# Side-chain choices in an antibody against a phage tail assembly protein

How can an antibody hold a loop that mixes hydrophobic side chains with exposed backbone? Covering nonpolar surface is generally favorable, but every polar group taken out of water needs a new hydrogen-bond partner. An antibody Fv faces that problem here, on a phage tail assembly protein from Alphaproteobacteria.

Target sequence: MTDKTEDKTAPASAAPAGVKTVTLPSSGKVATIRKGKGKDMRLAARHVNPAQDPIGYAMALAAQLTEIDGNPVLPEELDEMEMDDVGAIMSALPGKSLPQEMLSRS

Starting design: VH: EVQLVQSGAEVKKPGSSVKVSCKASGYSLYFSLISWVRQAPGQGLEWMGVILPYYEYLNYAQKFQGRVTITADESTSTAYMELSSLRSEDTAVYYCARRGAPLDDSEIYWGQGTLVTVSS VL: NFMLTQPHSVSESPGKTVTISCTRSSGSIGLSIVQWYQQRPGSAPTTVIYENNKRASGVPDRFSGSIDSSSNSASLTISGLKTEDEADYYCQSRESFNNAMVFGGGTKLTVL

Backbone model:
Amino acid sequence: MTDKTEDKTAPASAAPAGVKTVTLPSSGKVATIRKGKGKDMRLAARHVNPAQDPIGYAMALAAQLTEIDGNPVLPEELDEMEMDDVGAIMSALPGKSLPQEMLSRS
Amino acid sequence: EVQLVQSGAEVKKPGSSVKVSCKASGYSLYFSLISWVRQAPGQGLEWMGVILPYYEYLNYAQKFQGRVTITADESTSTAYMELSSLRSEDTAVYYCARRGAPLDDSEIYWGQGTLVTVSS
Amino acid sequence: NFMLTQPHSVSESPGKTVTISCTRSSGSIGLSIVQWYQQRPGSAPTTVIYENNKRASGVPDRFSGSIDSSSNSASLTISGLKTEDEADYYCQSRESFNNAMVFGGGTKLTVL
């Protein structure tokens, strides 16, 4: 496990390729956000229909792509986070994966 | 009351497989982190892997990679751990352990354990 | 990857206080939540301390948990020892990149 200790061995290190790292402004926790693949969109859509609930879909996709301090996160857990922290995660998501309605509201 | 009830004890021959079940009553496992942990006689606790069924999130301990398969069935609120190519050193009590949501630091609940004896 | 080191055994008389240490080998002890489990012979483990210092449901207030950043360790303290406290005790922390439960080696508490 040569990559096992990235958060243990470096105070501020570069993210692995294809992963964004964000320090959450309110909690101080570290979020890592994957670029994702088509399967991530399909899995998020299994739980939230993007045509009917584009904001809910964006949150489900954000949860799908994000780990916080190395933990997976459920959409319900994002719902309980500070808005600034959720906003930081949402800003790091790939723009093409968000519904157009969600992007226009920002 | 939250309970995790595991399947009964098994006696297996070397080279075979065992599949242990862990059924939740009073709640769904779908949104829970469920770990499998074993304990050989007179030894400590050894983590085998974890599942979060909502995402099909899976990680296995390197020691068991390739021999362990962890699954869950939402409809029955049951998690499973299958260990293949059994050896005598796999003789142990196998536990499921449940943590609620991934960021929830609530206490962990343990199943009662399943003794698997591997002998010729 | 880190290890948690506990003393193999401790013993103390009824009514006295015992402290079981749990030292983390690499990275800060504060990086992850520490849990403590009690296991009596023939039984499954049960949680006694979660979130570093919170008592699980039904656990007497003579059980307490603490973190010491300077020694990079966690401690389980049991005051007013009773013979029923005789058990194995495990500390556990989480490996962040794969959500592994990392257990200490366990401490056998004998109440003499």

All structures and binding outcomes here are computer predictions, not measurements. H: and L: mark the antibody's heavy and light chains, target residues have no prefix, and numbering is sequential along each chain. Each round is compared with the parent, the best design up to that point.

## Round 1: H:Y55F and L:N99G

What happens when CDR-H2 loses a hydroxyl through H:Y55F and CDR-L3 loses an amide through L:N99G?

The pair is predicted to impair binding. In the parent, H:Y55 rests against Q64 and V73 and hydrogen-bonds to the V73 backbone, while L:N99 hydrogen-bonds to N71. Both bonding groups disappear, and the variant cannot be placed reliably on the target.

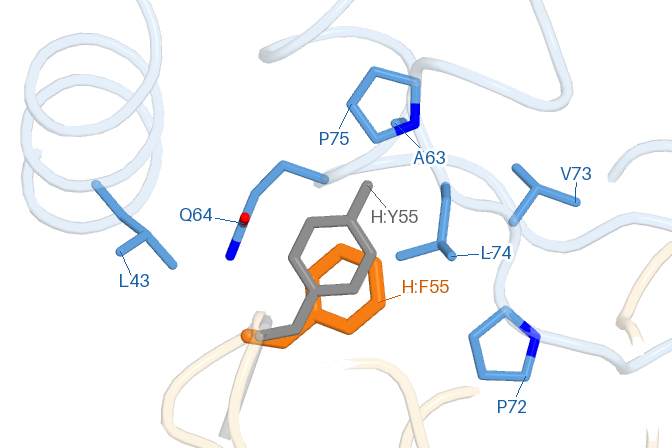
H:Y55F is shown with the old side chain gray, the new one orange, and target residues including Q64 and V73 blue. The close-ups each come from a single predicted structure, whose polar contacts are dashed; the description keeps to bonds found in a majority of the models.

## Round 2: H:Y54V and L:N99S

How do the smaller side chains of H:Y54V, in CDR-H2, and L:N99S fare?

Predicted binding is impaired. The H:Y54 ring lies against H47, L74 and P75, a span that valine probably cannot cover, and serine may fall short of N71. With the variant's position uncertain, both explanations are inferences.

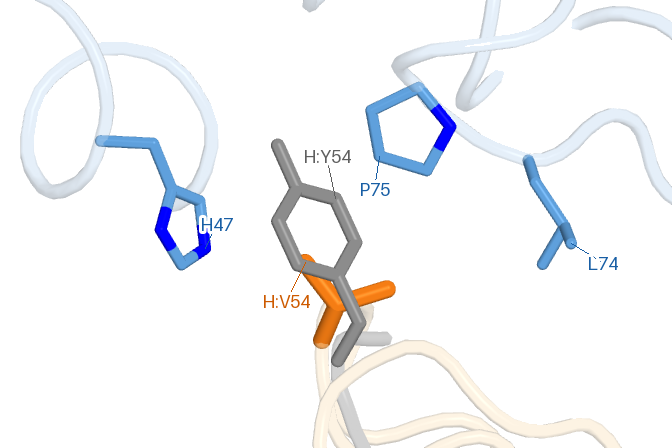
H:Y54V appears beside target H47, L74 and P75.

## Round 3: H:Y55P and L:S96T

What follows from combining H:Y55P with L:S96T in CDR-L3?

These substitutions are expected to impair binding. Proline lacks the aromatic ring and hydroxyl that H:Y55 presents to Q64 and V73, and it constrains the backbone. The parent's L:S96 only grazes D69, G70 and N71. No dependable structure shows what either replacement does.

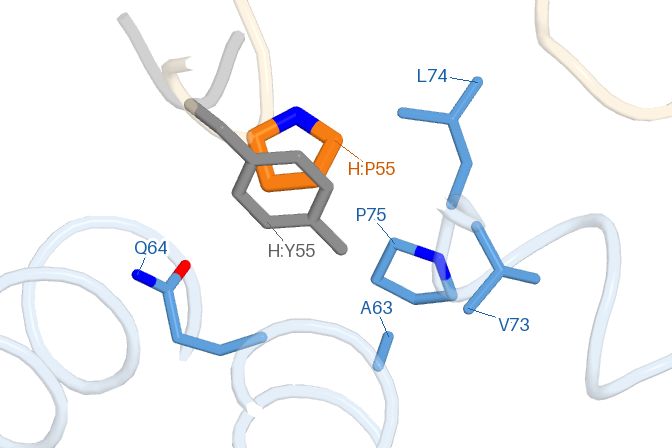
H:Y55P is laid onto the parent's pose near target Q64, V73 and L74.

## Round 4: H:Y30D and H:P102V

Do H:Y30D in CDR-H1 and H:P102V in CDR-H3 help or hurt?

Together they are predicted to impair binding. H:Y30 merely brushes H47, whereas H:P102 sits against P72 and L74. Losing proline's rigid ring might loosen CDR-H3, but the variant has no clear placement and the aspartate could also matter.

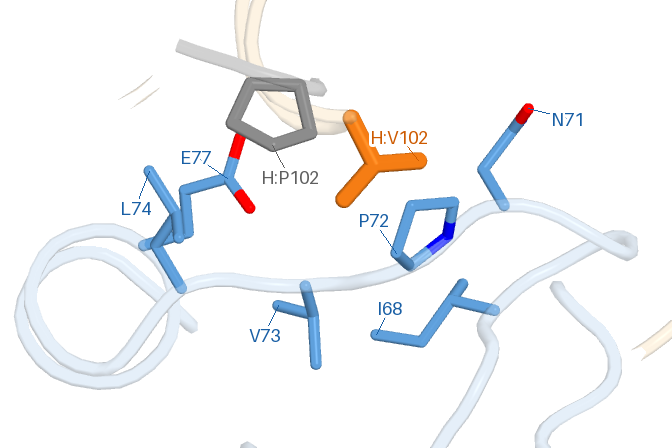
H:P102V is drawn with target residues including P72, L74 and E77.

## Round 5: L:E95I and L:S96W

What comes of making CDR-L3 more hydrophobic with L:E95I and L:S96W?

The change impairs modelled binding. L:E95 has no lasting target contact, and L:S96 sits at the edge of the loop from D69 to N71. Tryptophan may be too bulky there, though the complex is too uncertain for contacts to explain the result.

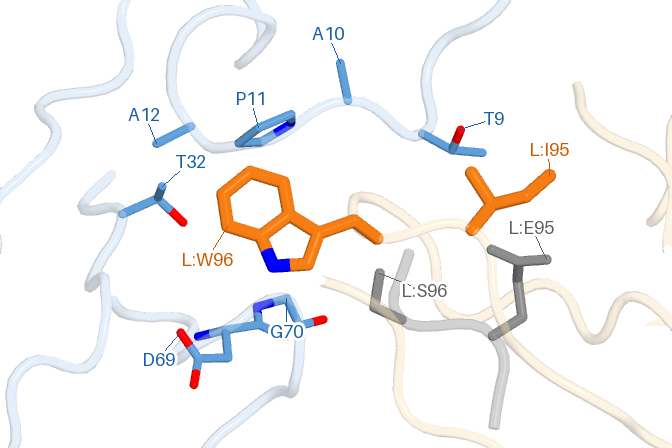
L:S96W and L:E95I appear with target residues including T32, D69 and G70.

## Round 6: H:Y54K

How does H:Y54K, an exchange of ring for charge, perform alone?

It is predicted to impair binding. No trustworthy arrangement emerges for the lysine variant. The patch formed by H47, L74 and P75 seems to prefer a broad aromatic face to a flexible charged chain, which also fits the valine result in round 2.

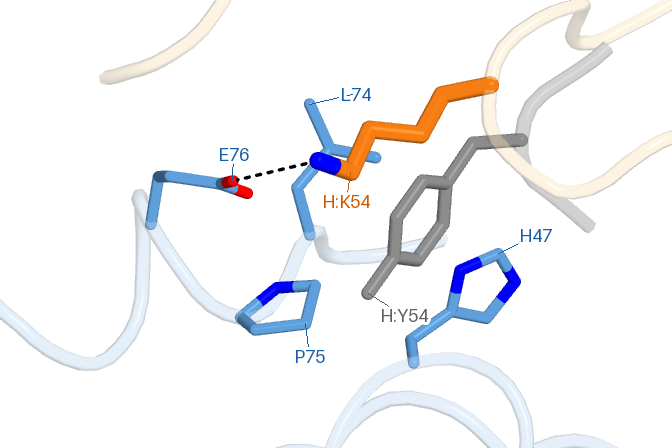
H:Y54K is shown near target H47, L74, P75 and E76.

## Round 7: H:P102Y and L:F97Q

What if CDR-H3 gains an aromatic ring through H:P102Y while CDR-L3 loses one through L:F97Q?

Impaired binding is the prediction. The pair replaces the compact proline beside P72 and L74 and the phenylalanine touching M1. The new contacts are unresolved, so either substitution could be responsible.

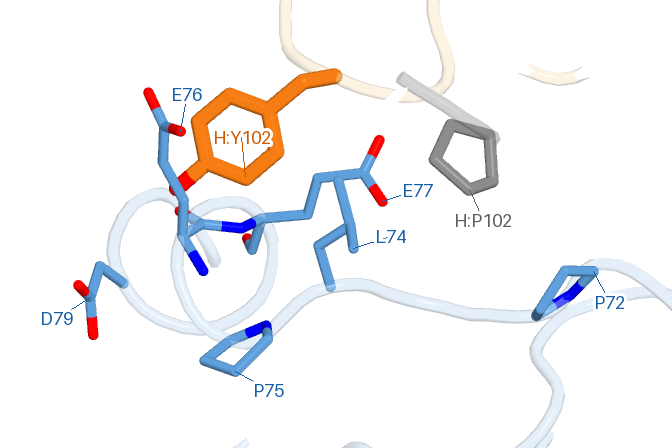
H:P102Y is overlaid on the parent's pose near target P72, L74 and E77.

## Round 8: H:Y55F

What does H:Y55F do by itself?

This substitution is predicted to impair binding. Phenylalanine keeps the ring and removes only the hydroxyl, yet the antibody no longer settles into a reliable position. The hydrogen bond to the V73 backbone therefore looks important.

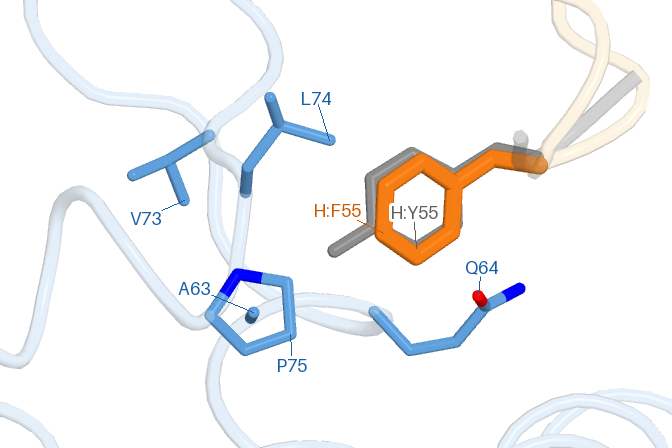
H:Y55F is laid onto the parent's pose beside target A63, Q64 and V73.

## Round 9: H:Y55L and L:N99D

Where do H:Y55L and L:N99D rank together?

They are expected to impair binding, leaving the starting design as parent. Leucine's side chain cannot hydrogen-bond to V73, a limitation it shares with phenylalanine and proline. Aspartate replaces the neutral partner of N71 with a charge. The variant's geometry is uncertain, and the two effects cannot be separated.

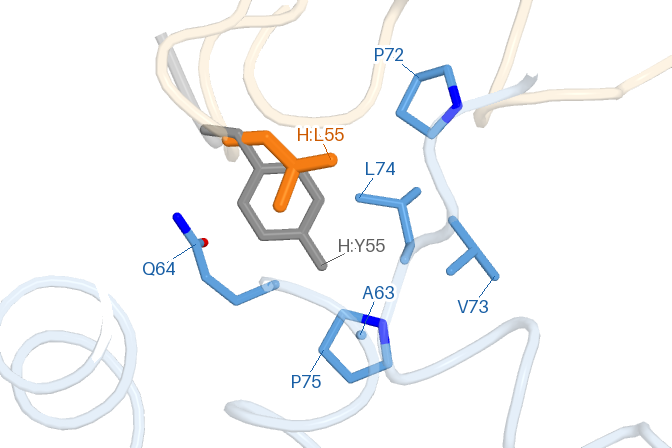
H:Y55L is superposed on the parent's pose near target Q64, P72 and V73.

## Round 10: L:R94K and L:S96L

How does the design respond to L:R94K and L:S96L, both in CDR-L3?

The pair is predicted to improve binding and is carried forward. L:R94 hydrogen-bonds to N71 and the D69 backbone, whereas lysine bonds to the G70 backbone. Leucine reaches P16 and T32, plausibly burying surface that serine cannot.

The antibody also shifts. H:L33 meets P72, H:R99 bonds to the P72 backbone, and L:L31 meets A15. Meanwhile, H:Y57 and H:P102 leave P72, and H:A101 leaves E77. Neither substitution can take sole credit.

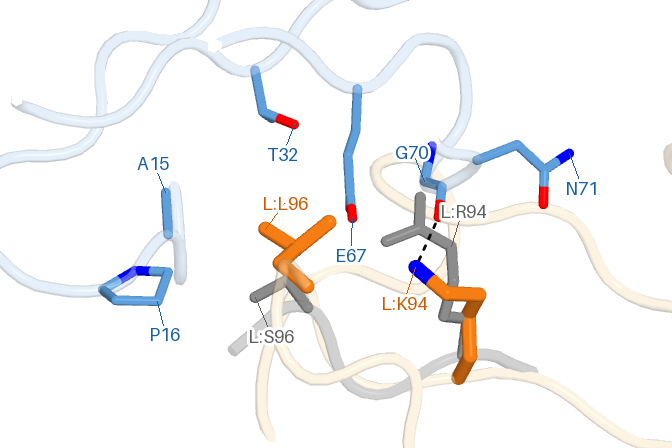
L:S96L and L:R94K appear near target P16, T32 and G70, with the old binder laid onto the new pose.

## Round 11: L:I33S

What is the effect of a smaller, polar residue in CDR-L1, through L:I33S?

Predicted binding improves, and this variant becomes the parent. The backbone-to-backbone hydrogen bond with D69 survives, while isoleucine's packing against that residue goes. Removing a hydrophobic group beside an aspartate may let the charge stay better hydrated. The gain comes despite L:K54 approaching the similarly charged K29.

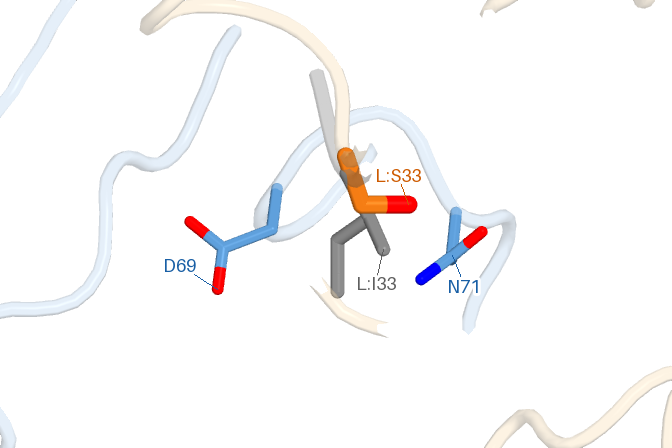
L:I33S is shown beside target D69 and N71.

## Round 12: H:R99T

Does shortening a CDR-H3 side chain with H:R99T change the picture?

It is predicted to impair binding severely. The parent's arginine lies along N71 and hydrogen-bonds to the P72 backbone. Threonine is probably too short to do either, and the variant has no reliable bound position.

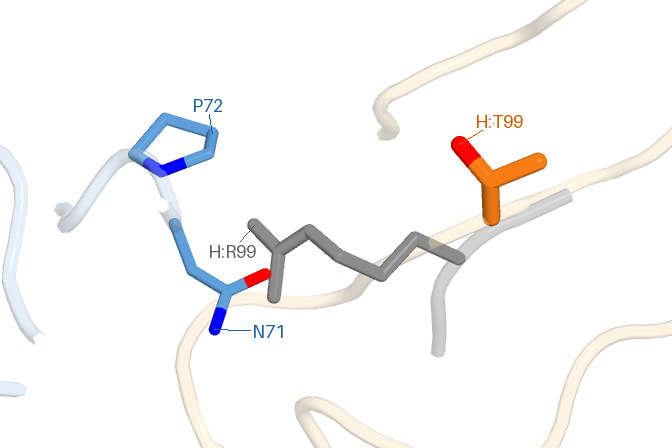
H:R99T is drawn with target N71 and P72.

## Round 13: H:F31T and H:D104S

What results from H:F31T in CDR-H1 and H:D104S in CDR-H3?

The combination improves computed binding, and both substitutions are kept. Threonine touches L74 as phenylalanine does, so that contact needs no ring. H:D104 has no steady partner, while serine lightly touches E77; removing a negative charge near this glutamate may help. H:Y57 also gains a hydrogen bond to the Q64 backbone. Each substitution's share is unknown.

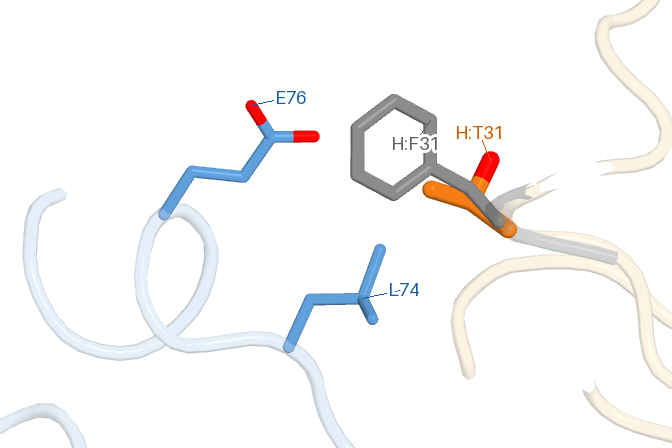
H:F31T appears with target L74 and E76.

## Round 14: L:S32F and L:L96D

How do a new ring in CDR-L1, L:S32F, and a new charge in CDR-L3, L:L96D, work out?

They are predicted to impair binding greatly. Phenylalanine, like serine, only skims D69 and G70. Aspartate keeps the contact with T32 but loses P16, whose nonpolar ring likely suits leucine better. Elsewhere, L:L31 loses A15 and its backbone bond with G70, and H:Y57 loses its bond to Q64, although L:F97 gains contact with L65.

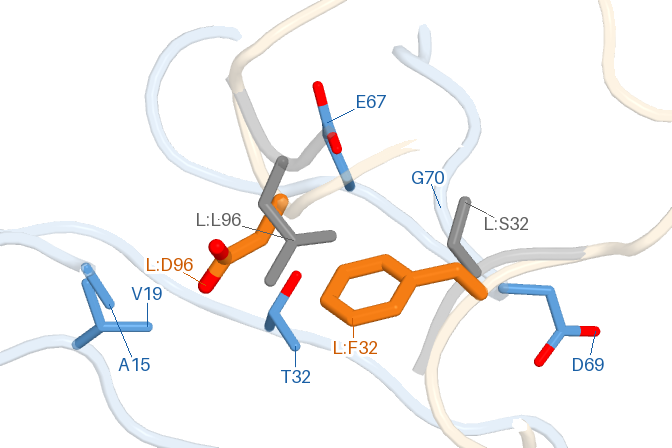
L:L96D and L:S32F appear near target T32, D69 and G70, with the old binder laid onto the new pose.

## Round 15: H:L103K and L:L31D

What happens when H:L103K and L:L31D replace leucines in CDR-H3 and CDR-L1 with charged residues?

Binding is impaired in the prediction. Both positions keep their backbone hydrogen bonds, to E77 and G70 respectively. However, the packing of H:L103 against K29, I68, E77 and M81 is lost, as is that of L:L31 against A15 and T21. H:Y55 picks up L74, but L:L96 leaves P16 and H:Y57 loses its Q64 bond. Reduced nonpolar contact is a likely cause.

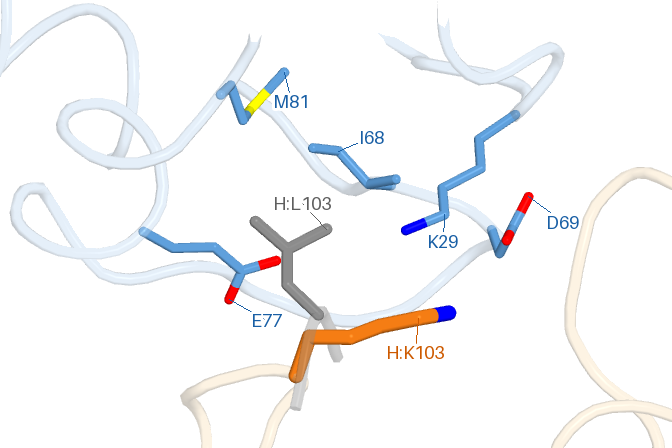
H:L103K is shown among target K29, I68, D69, E77 and M81.

## Round 16: H:D105S and L:G30T

What do H:D105S in CDR-H3 and L:G30T in CDR-L1 do together?

They are predicted to improve binding, and both are retained. Their own contacts do not explain why: H:105 has no steady partner before or after, and L:30 only brushes V30 in both designs. The effect may be indirect, since H:L103 trades packing against E77 for P72 and L74, and H:S104 gains a backbone-to-backbone hydrogen bond with P72.

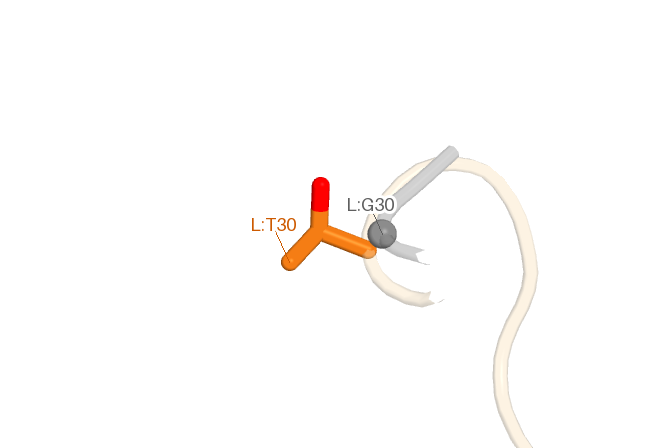
L:G30T is shown with no target residue close enough to draw.

## The highest-ranked design

The round 16 variant ranks best, with predicted binding far better than the start and a confidently modelled interface. It carries H:F31T, H:D104S, H:D105S, L:G30T, L:I33S, L:R94K and L:S96L.

Final sequence: VH: EVQLVQSGAEVKKPGSSVKVSCKASGYSLYTSLISWVRQAPGQGLEWMGVILPYYEYLNYAQKFQGRVTITADESTSTAYMELSSLRSEDTAVYYCARRGAPLSSSEIYWGQGTLVTVSS VL: NFMLTQPHSVSESPGKTVTISCTRSSGSITLSSVQWYQQRPGSAPTTVIYENNKRASGVPDRFSGSIDSSSNSASLTISGLKTEDEADYYCQSKELFNNAMVFGGGTKLTVL

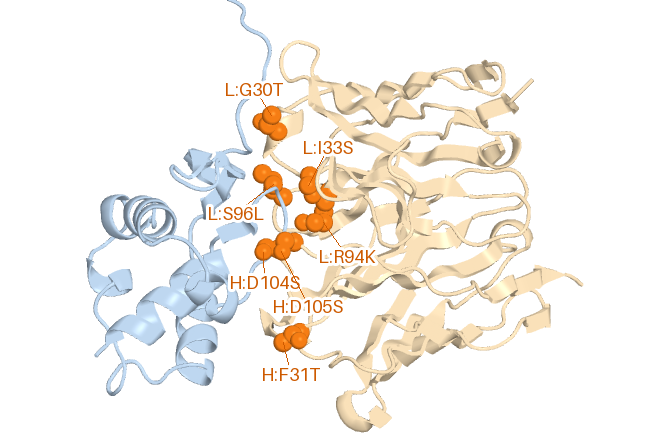
The whole complex shows the target in pale blue and the binder in pale orange, with side chains that differ from the start as orange spheres.

## What this target wants from a binder

The predictions favor hydrogen bonds along the backbone of the target loop. L:S33 pairs with D69, L:L31 and L:K94 with G70, H:S104 with P72, and H:Y55 with V73. On the flank, H:Y30 and H:Y54 bond to H47, H:Y57 bonds to R34 and Q64, and H:E56 forms a salt bridge with R46.

Single substitutions give the clearest preferences: an aromatic ring at H:54, tyrosine with its hydroxyl at H:55, and a small polar residue at L:33. Arginine is strongly preferred to threonine at H:99, although it is not among the final design's main contacts.

Paired substitutions more tentatively favor leucines at L:96, H:103 and L:31, proline at H:102, and serines over aspartates at H:104 and H:105. Nonpolar contacts surround the hydrogen bonds, with H:L33, H:L52 and H:L103 covering P72 while L:L96 and L:F97 lie against the surface around T32.

The predictions argue against putting charges in place of packing side chains and against trimming the H:55 and H:99 side chains that can reach the target's backbone.